Side-chain variation in a minibinder against a PTS EIIB type-2 domain-containing protein

The target is a PTS EIIB type-2 domain-containing protein from Bacillota.

Target sequence: MLHIVTICGCGMGSSVILKMNAEKALKDLDIEARLEVSDITTGKGAARTADLVLIGRELAYLVQDIDKPIIQLTSFVNKQEIKDKLREYCEANGIKQKL

Starting binder sequence: SGMRAAEAAWKRFAAIMGPANRVVRREKRANGGRPPERALRRVRRIFERALRPHRRGLALDYSDDEVRRIVRGIRRQFERAIA

All structures and binding outcomes described here are predicted from models of the binder with its target, and none is measured.

The first variant applies N21L/R69E to the starting design. In binder helix 1, N21 only grazes target M12, while R69 in helix 3 lies against target M20 and forms a salt bridge with E23. The predicted effect is strongly positive, and the variant becomes the template. L21 packs against target M12, and E69 stays on M20 but brings a like charge near E23. Better hydrophobic cover of M12 may outweigh that repulsion, although neither edit is tested alone.

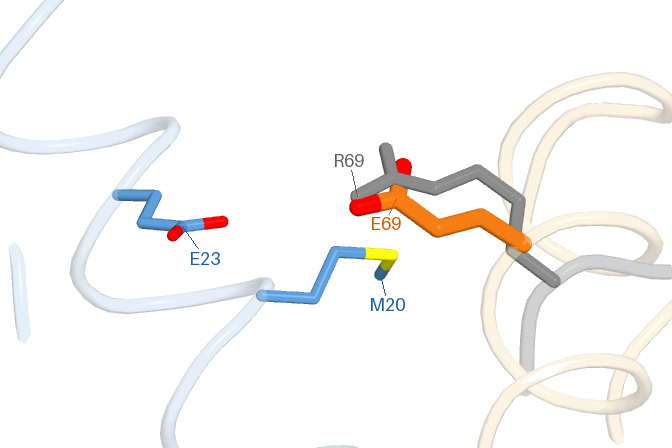
R69E beside target M20 and E23, with the old side chain in gray, the new one in orange and target residues in blue. Throughout, dashed lines are the polar contacts of just the one model drawn; the text follows the consensus of the predictions, so the two can differ.

W10T replaces a helix 1 tryptophan that touches target C10, G11, S14 and F76 and hydrogen-bonds to the M12 backbone. The edit is predicted to be beneficial and is carried forward. The threonine meets target S14, I17 and F76, while binder E7, A14 and I74 gain contacts with target F76, G11 and V16, respectively. A smaller residue may let the surrounding helices settle closer.

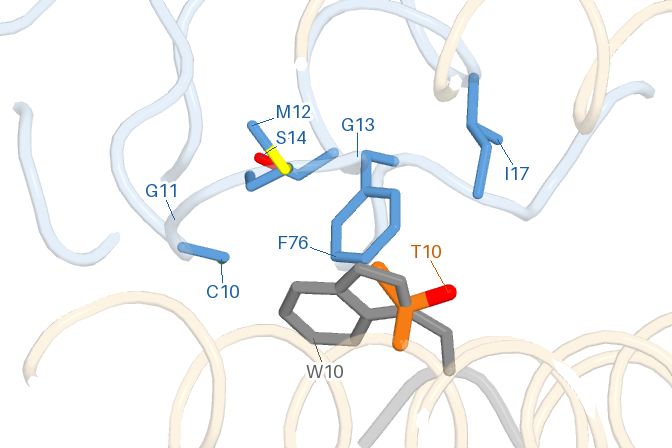
W10T with target C10 through S14, I17 and F76.

T10Y exchanges that threonine, which rests on target S14, I17 and F76, for tyrosine. The result is a predicted loss, so T10 stays. The tyrosine hydrogen-bonds to the target backbone at C10, G11 and M12, but binder E7 loses its hold on target S75 and F76, and binder A14 leaves G11. The ring seems to make its contacts at its neighbours' expense.

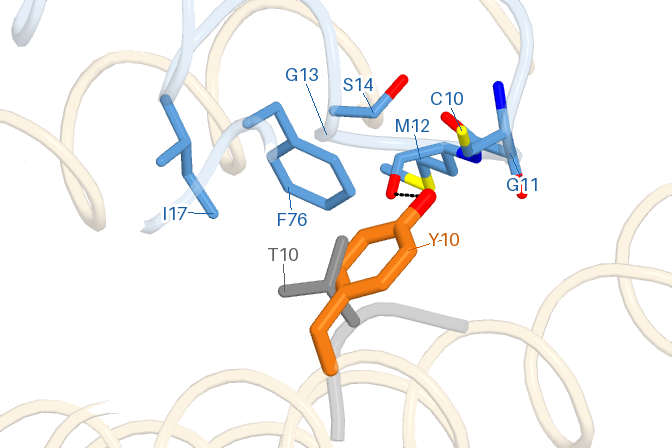
T10Y with target C10 through S14, I17 and F76.

In helix 1, E7Q neutralizes a glutamate that hydrogen-bonds to target S75 and touches F76 and V77. This is expected to reduce affinity and is not retained. Of those partners, the glutamine keeps only V77, suggesting that a carboxylate is the better hydrogen-bond acceptor for S75.

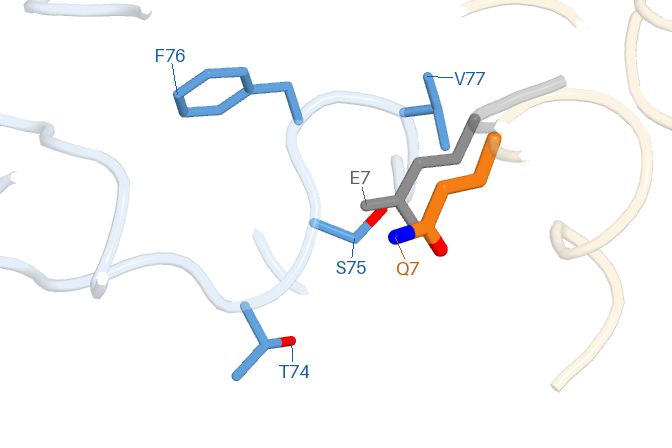
E7Q beside target T74, S75, F76 and V77.

T10F/Y62Q alters both the threonine next to target S14, I17 and F76 and a loop tyrosine that contacts target M20 and K79 and hydrogen-bonds to target N21 and the V77 backbone. The pair is predicted to be highly damaging, and the template stands. F10 adds contacts with target G13 and V77, whereas Q62 loses the hydrogen bonds and scarcely reaches the target. Added bulk at position 10 and lost anchoring at 62 could each contribute.

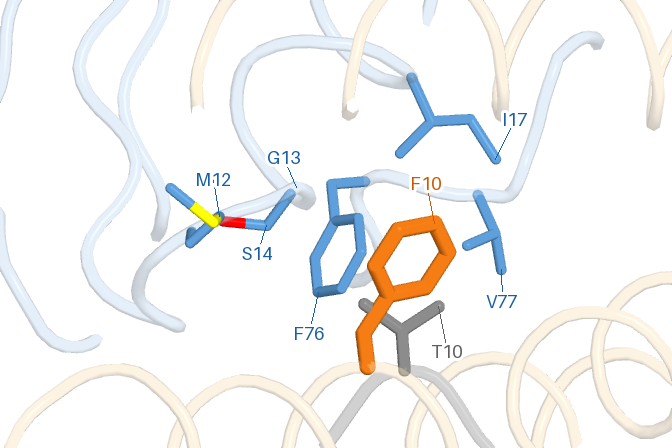
T10F with target M12, G13, S14, I17, F76 and V77.

F47Y adds a hydroxyl to a helix 2 ring in marginal contact with target M12. The edit is predicted to be neutral, and F47 is kept. The tyrosine is just as peripheral, which probably explains the indifference.

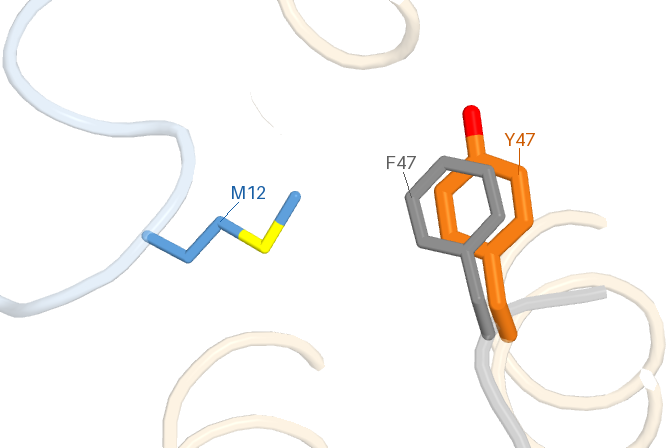
F47Y near target M12.

E66S shortens a helix 3 glutamate that leans on target M20 and forms a salt bridge with K79. A large predicted loss follows, and the template is unchanged. The variant cannot be placed reliably on the target, so its contacts are unknown. Serine presumably lacks both the reach to cover M20 and the charge to pair with K79.

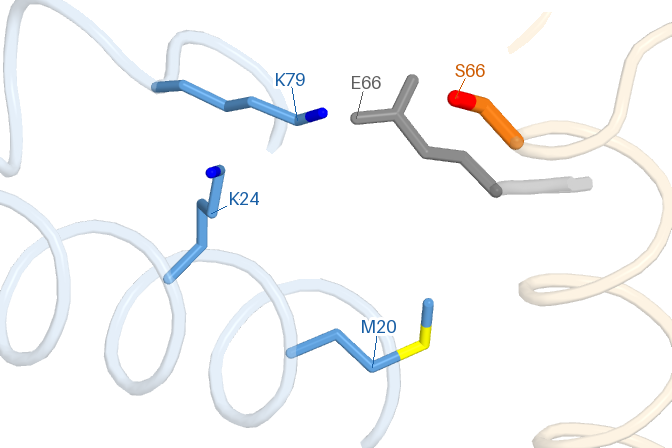
E66S with target M20, K24 and K79.

Further along helix 3, I74T replaces an isoleucine that sits against target G13 and V16. The change is predicted to be tolerated, without benefit, and is not adopted. Threonine only brushes target M12, G13 and V16, so close packing here appears dispensable.

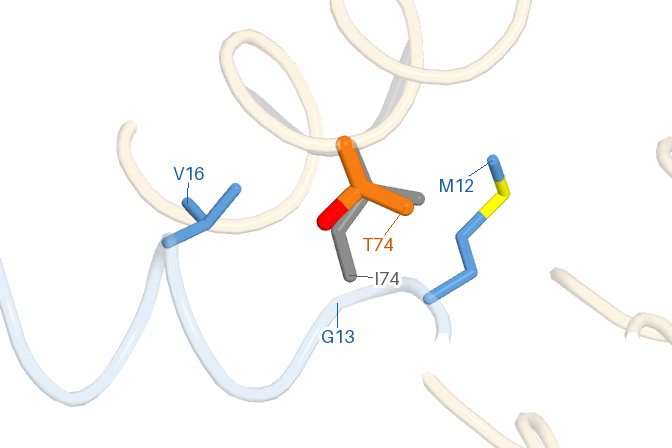
I74T beside target M12, G13 and V16.

D61Y changes a helix 2 aspartate that has no persistent contact with the target. It is expected to enhance affinity and joins the template. The tyrosine lies against target K79 and hydrogen-bonds to its backbone, while binder M3 gains contact with target N78. The ring plausibly extends the interface by pairing with the nonpolar stretch of the lysine side chain.

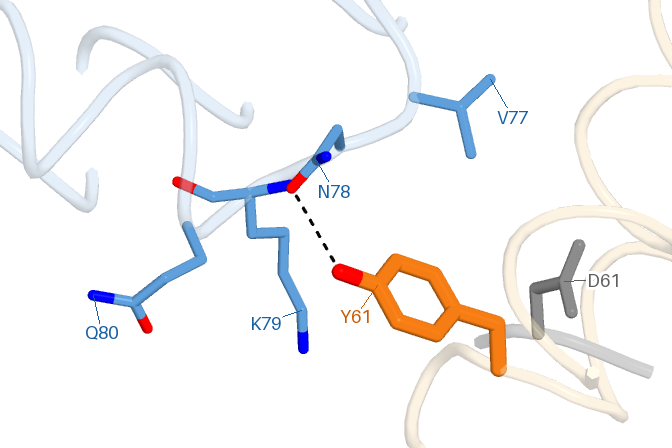
D61Y with target V77, N78, K79 and Q80.

Q77F substitutes a helix 3 glutamine that touches target M12 and V16 and hydrogen-bonds to S15 and the G13 backbone. The predicted effect is negative, and Q77 remains. The phenylalanine contacts only target M12, from which binder L21 now separates. A nonpolar ring cannot replace the amide's hydrogen bonds, which is a likely source of the penalty.

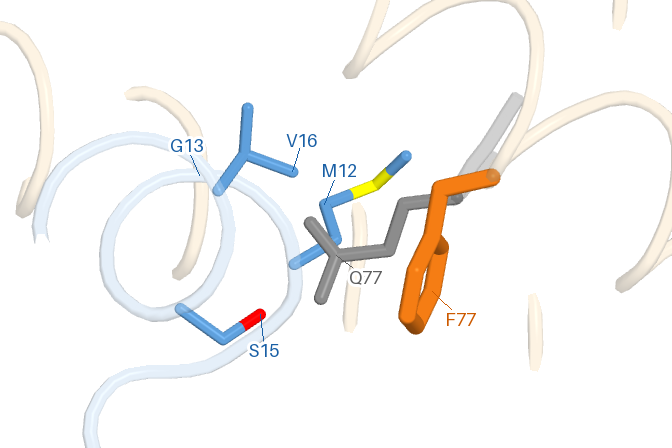
Q77F beside target M12, G13, S15 and V16.

Y61R puts arginine in place of the tyrosine that engages target K79 and its backbone. This variant is predicted to be deleterious, so the template keeps Y61. The arginine makes only glancing contact with target V77 and K79, binder Y62 stops packing against both, and binder E66 loses its salt bridge. A positive charge near the lysine may unsettle the whole cluster.

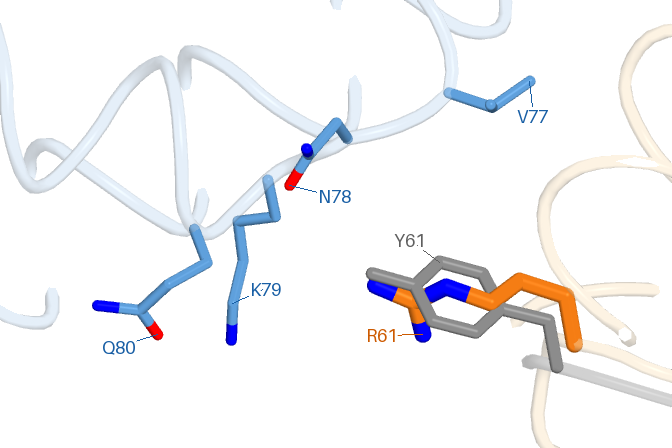
Y61R with target V77, N78, K79 and Q80.

H54L/Y62L replaces a helix 2 histidine that skims target I17, together with the loop tyrosine that covers target I17, M20, V77 and K79 and hydrogen-bonds to target N21 and the V77 backbone. The combination is expected to reduce affinity, and neither edit is kept. L54 has no lasting target contact, and L62 retains only K79. The lost tyrosine interactions are the likelier cause, though the edits are not separated.

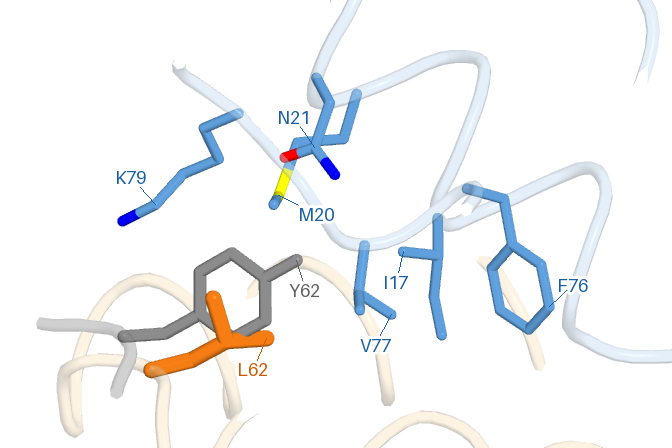
Y62L with target I17, M20, N21, F76, V77 and K79.

F13D introduces an acid where a helix 1 phenylalanine packs against target M12. The predicted effect is strongly negative, and F13 is retained. The aspartate hydrogen-bonds to the target backbone at M12, G13 and S14, but binder A14 and L21 lose their contacts with G11 and M12, and binder Q77 loses its bond to G13. The new polar contacts apparently cannot compensate for disrupted packing around the methionine.

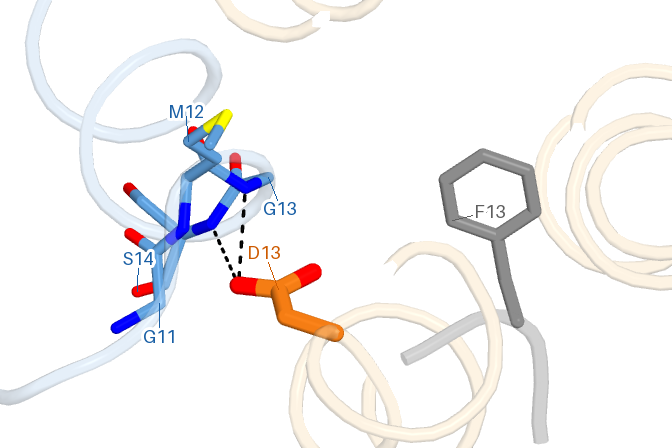
F13D with target G11 through S14, the old binder superimposed on the new pose.

Near the start of helix 1, M3I changes a methionine lying on target V77 and N78. Predicted affinity is essentially unchanged, and the template keeps M3. Isoleucine touches the same residues, suggesting that either hydrophobic shape serves.

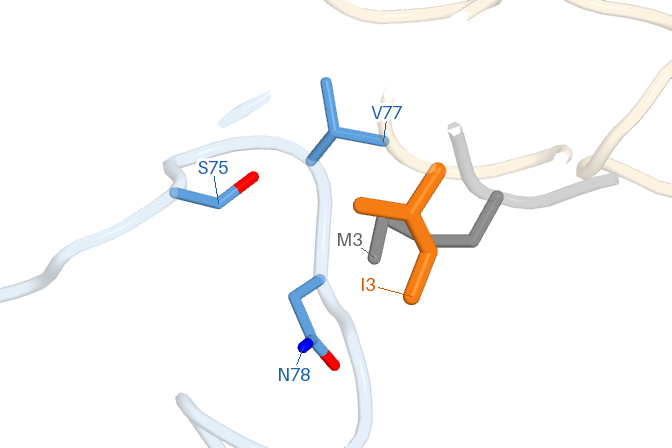
M3I beside target S75, V77 and N78.

Y62W enlarges the loop tyrosine that spans target I17, M20, V77 and K79 and hydrogen-bonds to target N21 and the V77 backbone. The edit is predicted to be severely deleterious and is set aside. Tryptophan touches all of these residues but forms neither hydrogen bond, and binder E66 loses contact with target M20. Aromatic packing alone therefore seems insufficient, and the site probably favors the size and hydroxyl of tyrosine.

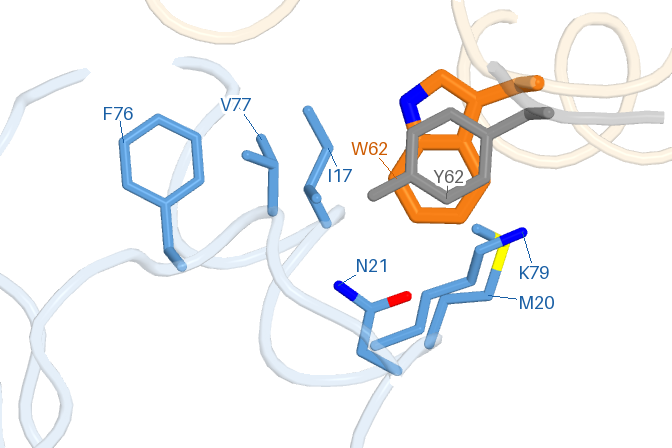
Y62W with target I17, M20, N21, F76, V77 and K79.

L58E places a charge on helix 2 where leucine makes slight contact with target I17. The outcome is a large predicted loss, and L58 stays. The glutamate finds no stable target partner, and binder M3 parts from target V77. These contacts do not explain so large an effect; the leucine may instead support the binder's own fold.

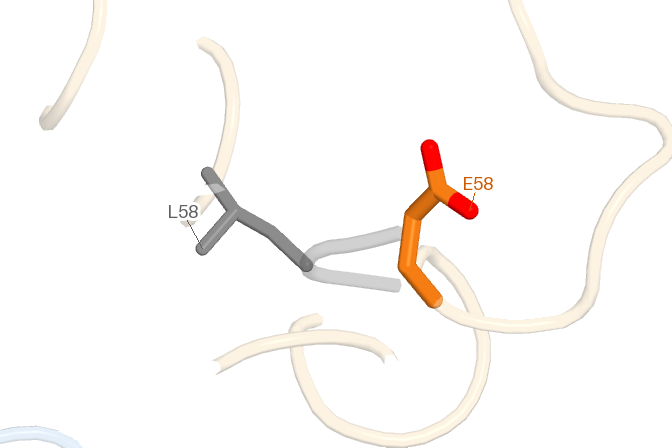
L58E with the old binder superimposed on the new pose and no target residue near enough to be drawn.

The best design overall carries W10T/N21L/D61Y/R69E. It shows a large predicted gain over the start, and its interface is modelled with confidence.

Final binder sequence: SGMRAAEAATKRFAAIMGPALRVVRREKRANGGRPPERALRRVRRIFERALRPHRRGLALYYSDDEVREIVRGIRRQFERAIA

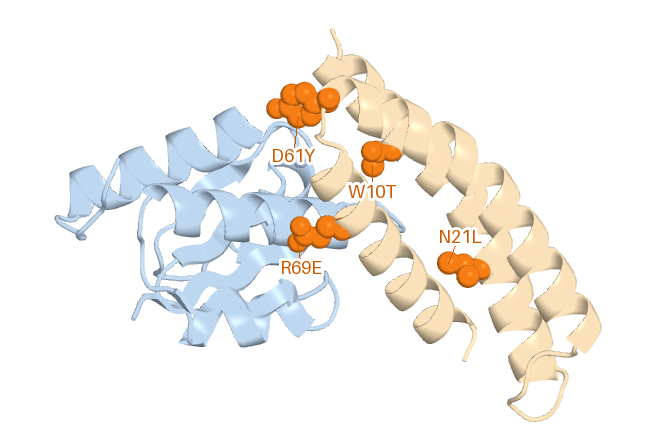
The whole final complex, with the target in pale blue, the binder in pale orange and side chains that differ from the start as orange spheres.

The predictions favor a binder that combines hydrophobic packing with well-placed polar groups. Around target M20, N21, V77 and K79, they favor tyrosine at binder position 62 for packing and hydrogen bonds, glutamate at 66 for the salt bridge, and another tyrosine at 61. Around target M12, they favor nonpolar cover from phenylalanine at binder position 13 and possibly leucine at 21, which is assessed only together with E69. Glutamine at 77 supplies hydrogen bonds to target G13 and S15, and glutamate at 7 does the same for S75. Position 10 does best with the compact threonine, and leucine is preferred to glutamate at 58 despite its slight contact, while positions 3, 47 and 74 tolerate the modest changes tried.

The predictions disfavor aromatic bulk at binder position 10, acids at 13 or 58, a charged residue at 61, and replacements that remove the polar interactions of 7, 62, 66 or 77. Extra hydrogen bonds to the target backbone around M12 bring no predicted advantage when they come at the cost of neighbouring contacts.